Antibody variants against an Actinomycetota glyoxalase-family protein

A phenylalanine on a β-strand offers its aromatic ring to an antibody, amid alanines, histidines and arginines. It belongs to the target, a glyoxalase/bleomycin resistance protein/dioxygenase from Actinomycetota. All structures and binding effects here are computed rather than measured, and may be mistaken.

Target sequence: MPRFHHANLGMPPGLDEREGAFLVGVLGYRKLVPPAELVGRAQWYEADDGSQIHLSVDPDHRPAARAHTAIEVDDGVEGRLDTAGVPYRSANAGDLVVIFCDDPAGNHWELRRPLSR

Starting antibody Fv: VH: QVQLVQSGAEVKKPGASVKVSCKASGYIFTFTEMHWVRQAPGQGLEWMGYIEPDDGDTKYNEKFKGKATMTSDTSASTAYMELSSLRSDDTAVYYCARLMPIFGVFDYWGQGTTVTVSS VL: DIVMTQSPSTLSASVGDRVTITCKASQSIGNGLAWYQQKPGKAPKLLISDLLLKFSGVPSRFSGSGSGTEFTLTISSLQPDDFATYFCQQVKDDPSTFGQGTKLEIK

Backbone model:
Amino acid sequence: MPRFHHANLGMPPGLDEREGAFLVGVLGYRKLVPPAELVGRAQWYEADDGSQIHLSVDPDHRPAARAHTAIEVDDGVEGRLDTAGVPYRSANAGDLVVIFCDDPAGNHWELRRPLSR
Amino acid sequence: QVQLVQSGAEVKKPGASVKVSCKASGYIFTFTEMHWVRQAPGQGLEWMGYIEPDDGDTKYNEKFKGKATMTSDTSASTAYMELSSLRSDDTAVYYCARLMPIFGVFDYWGQGTTVTVSS
Amino acid sequence: DIVMTQSPSTLSASVGDRVTITCKASQSIGNGLAWYQQKPGKAPKLLISDLLLKFSGVPSRFSGSGSGTEFTLTISSLQPDDFATYFCQQVKDDPSTFGQGTKLEIK
Repeated sequence: MPRFHHANLGMPPGLDEREGAFLVGVLGYRKLVPPAELVGRAQWYEADDGSQIHLSVDPDHRPAARAHTAIEVDDGVEGRLDTAGVPYRSANAGDLVVIFCDDPAGNHWELRRPLSR
Repeated sequence: QVQLVQSGAEVKKPGASVKVSCKASGYIFTFTEMHWVRQAPGQGLEWMGYIEPDDGDTKYNEKFKGKATMTSDTSASTAYMELSSLRSDDTAVYYCARLMPIFGVFDYWGQGTTVTVSS
Repeated sequence: DIVMTQSPSTLSASVGDRVTITCKASQSIGNGLAWYQQKPGKAPKLLISDLLLKFSGVPSRFSGSGSGTEFTLTISSLQPDDFATYFCQQVKDDPSTFGQGTKLEIK
């Protein structure tokens, strides 16, 4: 049985702090220490279920046309997006709220949560 | 709040050209494609093509190759579409529309620019 | 190109009515369909994408259904603000194509 381990996303040089603020402060990841040989070139983040997001520094990074990362989030995410000044668009999909936004590097995110009663 | 503001209406004679602008605000202009859609009087919507503002790459509906030229100015967060060799059947409203990347739909549209071509 | 055919072309209805607009694709487009509302002199407004994504600000009376080649937009109880032209769009293949529109008029 396959089990999700991590996805790797790109970021331009110099966005380390802003990407960290997004992944930790808005999405709720916790930061990991990457292997010593990757310090300065990668940042690693972990969710409660042990799955991870890795960021690789890439001077040629560009936003993808369609590729995105989808995660489940808590009810507080819109408030944290607002506080961080991150633009987003919401939609309802049945009993789910689906939120679309971009991180500082232009990677596309789909944030999913139950519709609150 | 995302906003796309287009340049004003144009009246042209056959054979002239016109350049329509579309200024974006409320999001990072280079993060997604800007598309152009035309609507002739009393007609439906027709996809014309797009520009990727981050590298200037374009794709055109075959029907509009040679007619339309799409460019952008990233420092001004503005997309442009130039129509050349205007004919009376180029009379239409021209919209810019932002691509929502995940689904390929247009979540925000400019107000439209009416181009009238008459002798 | 994938041809999108809407029916009816014009629909007359009263406030409170339930209406259904149909969009047929000339080949399967999976779930790659969007619905737009356009009022005279205004740009189209995105309502629904990928069958069930109803964007914020779109009233609960709007719903979409279908898959493959046949799709419907339903308005469960018409309001005065709903009289407009509605377009479907396929986003599966280039070039992206639109239906010819359905004009919803007050009876």

Numbering runs sequentially along each chain and follows no antibody scheme. At the start, heavy-chain Met100, Ile102 and Phe103 of CDR-H3 gather on that ring, target Phe100. Light-chain CDR-L2 pairs its backbone with the strand at target Ser90 and Asn92, while CDR-H1 and CDR-H2 reach the loop bearing target Arg62 and Pro63. Each trial is compared with the incumbent, the best design up to that point.

1. What happens with heavy-chain Phe31 to Ile and light-chain Leu52 to Ser? The variant is predicted to bind worse, and the starting design stays. In CDR-H1, Phe31 rests against target Pro63, Asp102, Ala105 and Gly106, while Leu52 of CDR-L2 only grazes target Asn92, Ala93 and Gly94. The variant cannot be placed reliably, so its contacts are unknown. Losing the broad ring may matter, but either swap could be responsible.

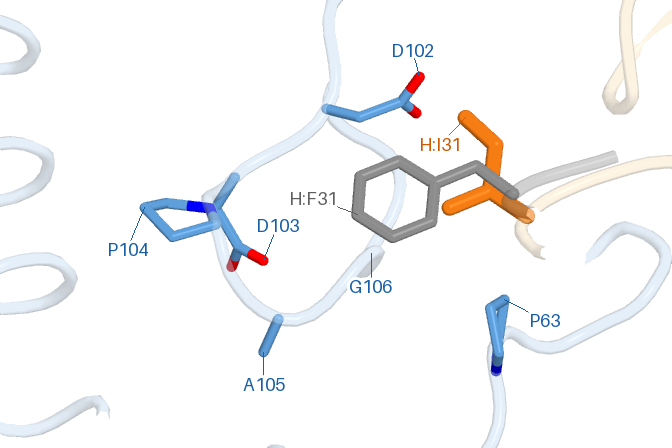
Heavy-chain Phe31 to Ile, with the old side chain gray, the new one orange, and target residues including Pro63, Asp102, Ala105 and Gly106 blue. Each close-up shows one of several predicted models, with close polar atoms joined by dashes; the discussion ignores those that don't recur across predictions.

2. How does heavy-chain Asp54 to Glu fare alongside heavy-chain Pro101 to Gln? The pair is expected to hurt greatly and is dropped. In the incumbent, Asp54 of CDR-H2 lies against target Arg62, and Pro101 of CDR-H3 against target His108. Glu keeps the charge but lengthens the side chain, and Gln frees a backbone that proline restrains. No dependable arrangement emerges for this variant, so contacts cannot explain the loss.

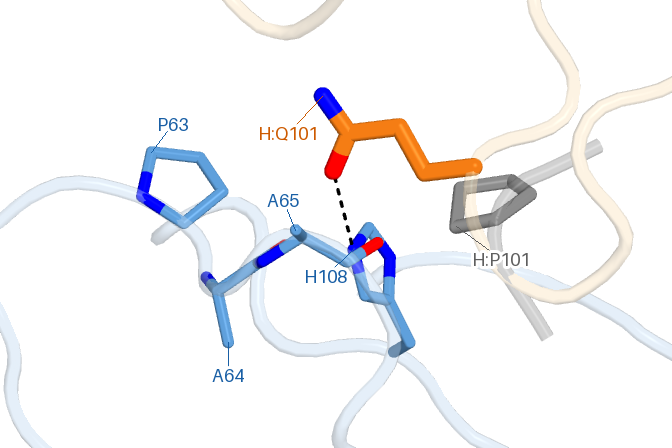
Heavy-chain Pro101 to Gln beside target Pro63, Ala64, Ala65 and His108.

3. What follows from heavy-chain Ile102 to Gln with light-chain Lys54 to Ile? Together they are predicted to improve binding greatly, and both enter the incumbent. Gln102 keeps the packing that Ile has with target His68 and Phe100, and adds a hydrogen bond to the backbone of target Trp109. Light-chain position 54 bonds backbone to backbone with target Asn92 either way. Elsewhere, heavy-chain Glu33 gains a salt bridge to target Arg66, as do heavy-chain Glu52 and Asp54 to target Arg62. Heavy-chain Asp107 loses its bridge to target Arg89, and light-chain Leu53 leaves target Ala93. An amide that satisfies target backbone is a plausible source of the gain, though the swaps are not separated.

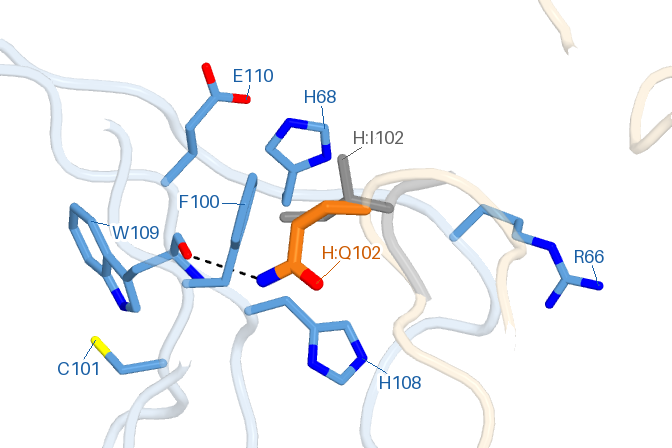
Heavy-chain Ile102 to Gln among target His68, Phe100, His108 and Trp109.

4. Does light-chain Leu53 to Val make a difference? It is predicted to be tolerated, with about the same result, and the incumbent keeps Leu. In CDR-L2, Leu53 sits against target Ala91 and Val98, whereas the shorter Val merely brushes target Ala91, Asn92, Ala93 and Phe100. The leucine's closer packing apparently adds little.

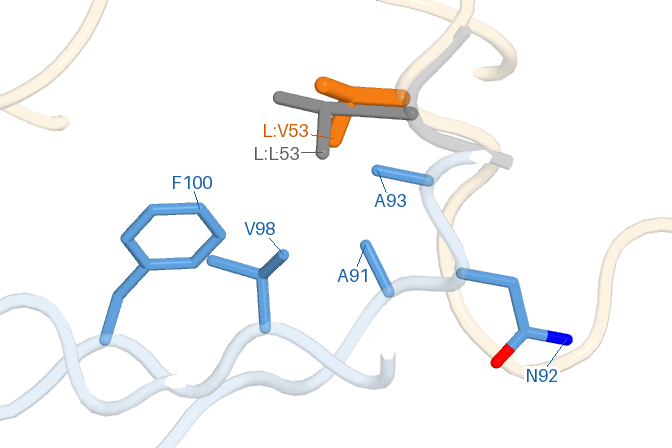
Light-chain Leu53 to Val near target Ala91, Ala93, Val98 and Phe100.

5. What does heavy-chain Phe31 to Ser do? This swap is predicted to be very damaging and is not kept. The ring covers target Asp102, Ala105 and Gly106. Ser still meets Gly106 and hydrogen-bonds to target Asp102 and, through backbone, to target His108, but the Ala105 contact goes. So does the salt bridge from heavy-chain Glu52 to target Arg62. The new hydrogen bonds, which must compete with water, seem a poor exchange for the surface a ring buries.

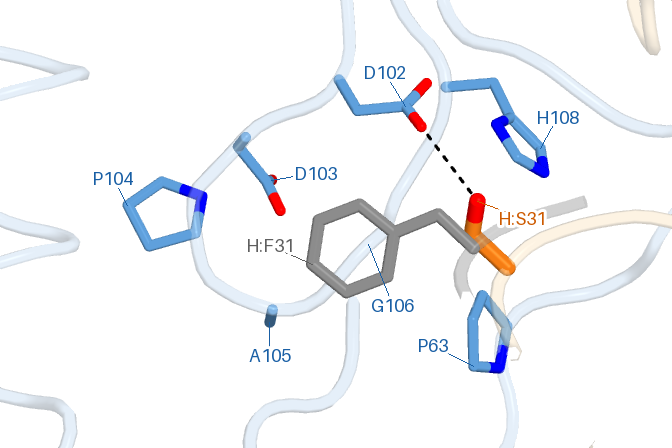
Heavy-chain Phe31 to Ser with target Asp102, Ala105, Gly106 and His108.

6. How do heavy-chain Ile28 to Thr and light-chain Leu53 to Met compare with the incumbent? The variant is superior by the score, and both swaps are carried forward. Position 28 in CDR-H1 has no lasting contact with the target as either residue. Met53 retains target Ala91 and Val98 and also reaches target Ala93. A long, flexible nonpolar side chain may fit this patch of small hydrophobic residues better, although an indirect effect of Thr28 cannot be excluded.

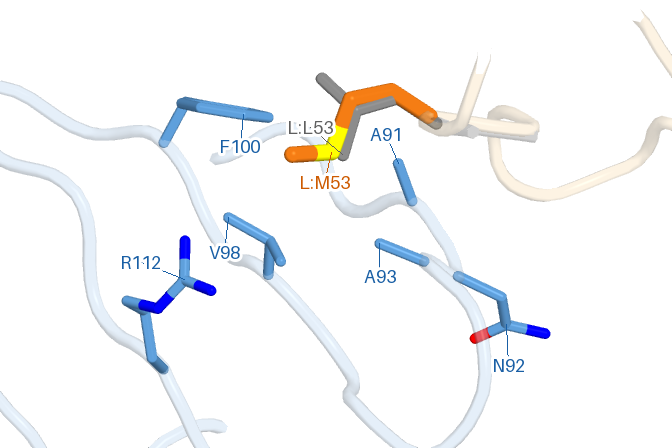
Light-chain Leu53 to Met beside target Ala91, Ala93, Val98 and Phe100.

7. What about heavy-chain Gln102 to Tyr with light-chain Met53 to Glu? This combination is predicted to bind far worse, so the incumbent stands. Tyr102 preserves the contacts with target His68 and Phe100 and the bond to the target Trp109 backbone, and adds target His108. Glu53 holds only target Ala93, giving up Ala91 and Val98. Heavy-chain Phe31 gains target Pro63, while light-chain Phe55 loses target Phe100. A carboxylate on a nonpolar patch is a likely cost, but the bulky Tyr may share the blame.

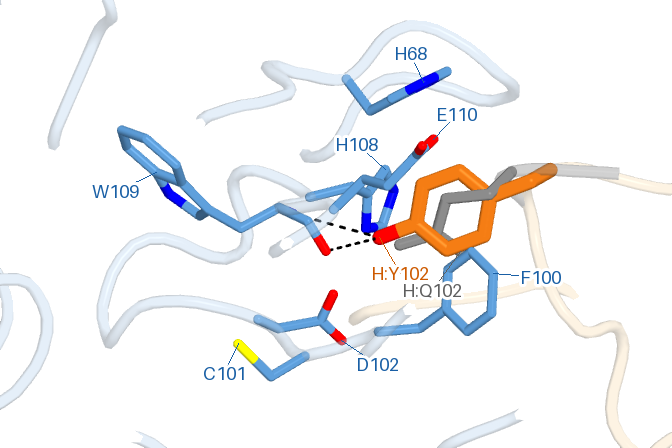
Heavy-chain Gln102 to Tyr among target His68, Phe100, His108 and Trp109.

8. Where do heavy-chain Asp107 to Tyr and light-chain Ser56 to Leu lead? They are predicted to impair binding severely, and neither is kept. In the incumbent, Asp107 of CDR-H3 has a backbone hydrogen bond with target Arg89. Ser56 of CDR-L2 bonds to the backbone of target Ser90 through both its backbone and its hydroxyl. Leu has no hydroxyl, and Tyr removes a negative charge near an arginine. Either could matter, but the variant's placement is too uncertain to tell.

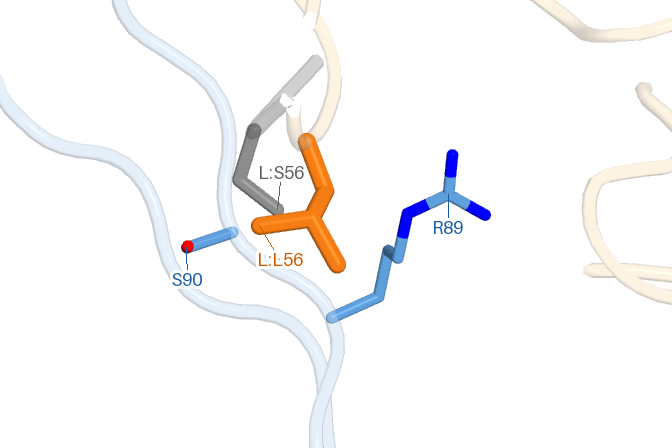
Light-chain Ser56 to Leu near target Arg89 and Ser90, with the variant superimposed on the earlier design's pose.

9. How does heavy-chain Gln102 to Pro turn out? It is expected to hurt, and Gln stays. Pro still touches target His68 and Phe100 and adds target Arg66, but it cannot donate a hydrogen bond to the backbone of target Trp109. Light-chain Met53 also replaces light-chain Phe55 against target Phe100. The result suggests that the hydrogen bond is useful, though proline's backbone restraint may carry its own cost.

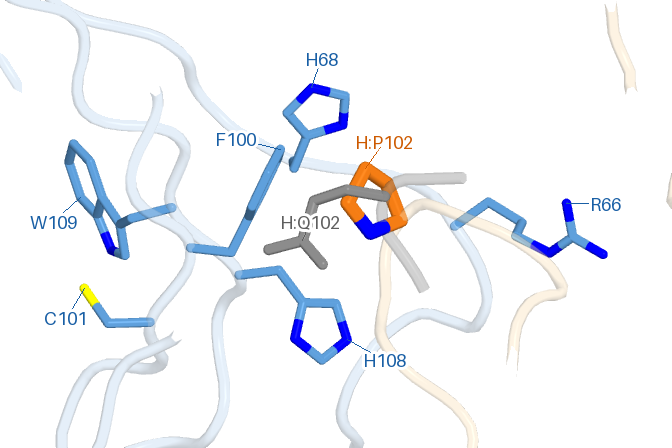
Heavy-chain Gln102 to Pro with target Arg66, His68, Phe100 and Trp109.

10. What comes of heavy-chain Pro101 to Gln with light-chain Leu52 to Val? The variant is far inferior by the score and is set aside. The antibody is modelled in a different pose, where Gln101 keeps target His108 and adds target Pro63. The faint contacts of light-chain position 52 move from target Asn92, Ala93 and Gly94 to Ser90 and Ala91. Both trials containing Gln101 fare badly, hinting that proline shapes CDR-H3, but each includes another swap.

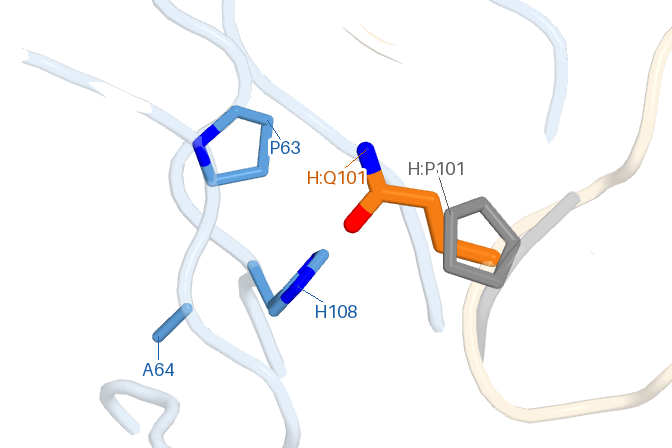
Heavy-chain Pro101 to Gln near target Pro63, Ala64 and His108, with the old binder superimposed on the new pose.

11. What is the effect of heavy-chain Phe103 to Leu? The swap is predicted to be advantageous and joins the incumbent. Both side chains lean on target Phe100, so the contact changes lie with their neighbours. Heavy-chain Met100 gains target Arg89, and heavy-chain Gln102 gains target His108 and a hydrogen bond to the backbone of target Cys101. Light-chain Met53 loses target Ala93, and light-chain Phe55 loses target Phe100. The smaller hydrophobe may let CDR-H3 settle closer to the strands.

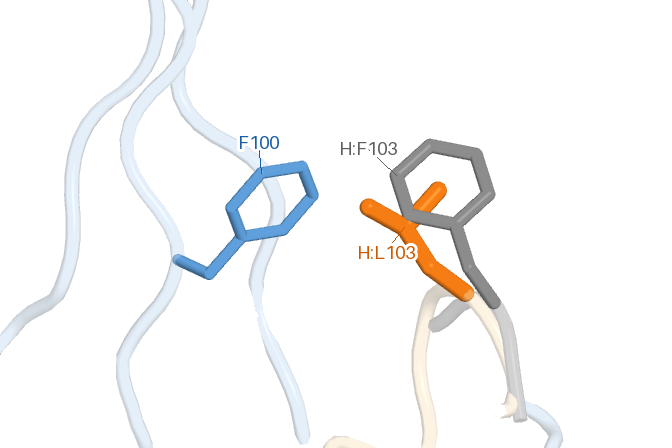
Heavy-chain Phe103 to Leu beside target Phe100.

12. How does the design respond to heavy-chain Pro101 to Arg? It is predicted to bind worse, and Pro remains. Where Pro meets only target His108, Arg packs against it and hydrogen-bonds to it, and also lies along target Ala64 and Ala65, bonding to their backbone. Light-chain Leu52 and Met53 both gain target Ala93. However, the new positive charge comes close to target Arg66. Repulsion, the loss of proline's rigidity, or both may outweigh the added contacts, and rigidity would also fit the Gln variants.

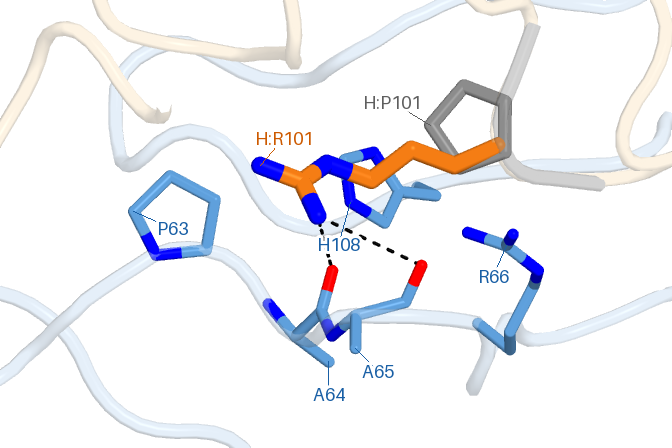
Heavy-chain Pro101 to Arg among target Ala64, Ala65, Arg66 and His108.

13. What does heavy-chain Gln102 to Pro do now that Leu is its neighbour? It is predicted to impair binding here too, and the incumbent is unchanged. Pro retains target His68 and Phe100 but gives up target His108 and the hydrogen bonds to the backbone of target Cys101 and Trp109. A loss in both settings strengthens the case for a hydrogen-bonding side chain at this position.

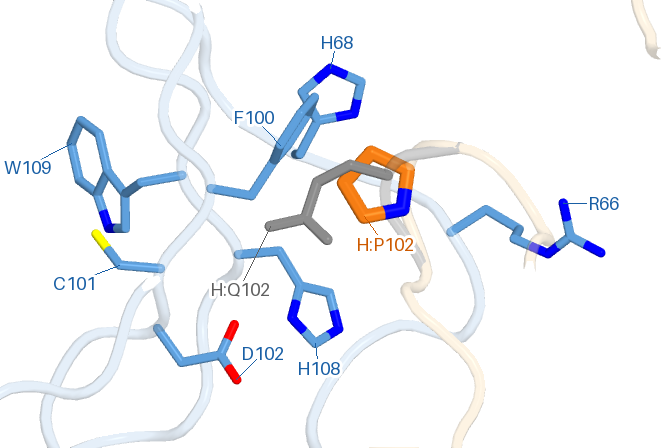
Heavy-chain Gln102 to Pro with target His68, Phe100, Cys101, His108 and Trp109.

14. Does heavy-chain Glu52 to Asp change the picture? The variant is about level by the score, so Glu is retained. In this incumbent, Glu52 of CDR-H2 makes no persistent target contact, whereas Asp forms a salt bridge with target Arg62. The contacts do not explain the lack of gain, though other heavy-chain acids already pair with that arginine and may leave little to add.

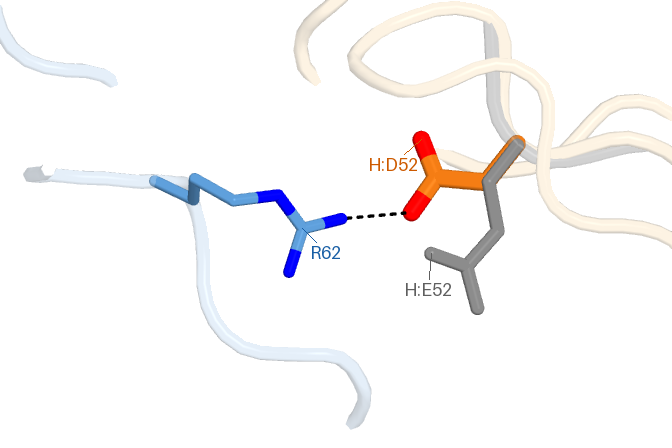
Heavy-chain Glu52 to Asp beside target Arg62.

The best design overall comes from trial 11 and is predicted to bind far better than the start. It carries heavy-chain Ile28 to Thr, Ile102 to Gln and Phe103 to Leu, with light-chain Leu53 to Met and Lys54 to Ile.

Final sequence: VH: QVQLVQSGAEVKKPGASVKVSCKASGYTFTFTEMHWVRQAPGQGLEWMGYIEPDDGDTKYNEKFKGKATMTSDTSASTAYMELSSLRSDDTAVYYCARLMPQLGVFDYWGQGTTVTVSS VL: DIVMTQSPSTLSASVGDRVTITCKASQSIGNGLAWYQQKPGKAPKLLISDLLMIFSGVPSRFSGSGSGTEFTLTISSLQPDDFATYFCQQVKDDPSTFGQGTKLEIK

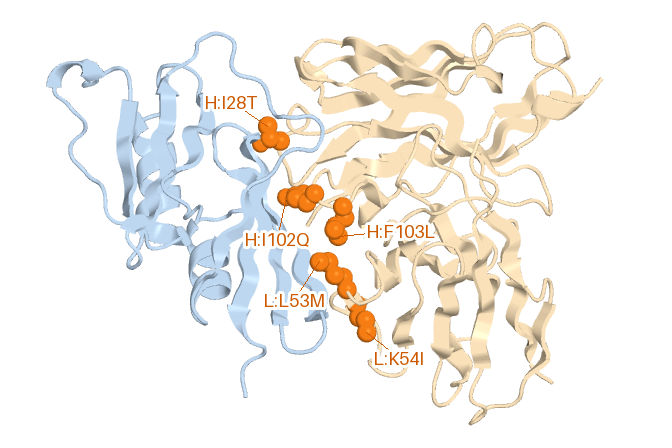
The whole final complex, with the target pale blue, the binder pale orange, and side chains that differ from the start as orange spheres.

For this target, the predictions favor a CDR-H3 that combines nonpolar packing with hydrogen bonds to target backbone. Heavy-chain Met100 and Leu103 cover target Phe100, with Leu preferred to Phe. Heavy-chain Gln102 packs there too while bonding to target Cys101 and Trp109. They also favor proline at heavy-chain 101, against target His108, and a broad ring at heavy-chain 31, over target Asp102, Ala105 and Gly106.

Around that core, the modelled interface pairs heavy-chain Glu33 with target Arg66, and heavy-chain Asp54 and Asp55 with target Arg62. Heavy-chain Asp107 and Tyr108 and light-chain Phe55 meet target Arg89. Light-chain Ile54 and Ser56 bond to the backbone of target Asn92 and Ser90, and light-chain 53 appears to suit a nonpolar side chain, here Met against target Val98 and Phe100.

The predictions argue against Ser at heavy-chain 31, Arg at heavy-chain 101 and Pro at heavy-chain 102, even where these add contacts. With less certainty, since the swaps come in pairs, they also disfavor Gln at heavy-chain 101, an acid at light-chain 53, and bulky replacements for heavy-chain Asp107 and light-chain Ser56.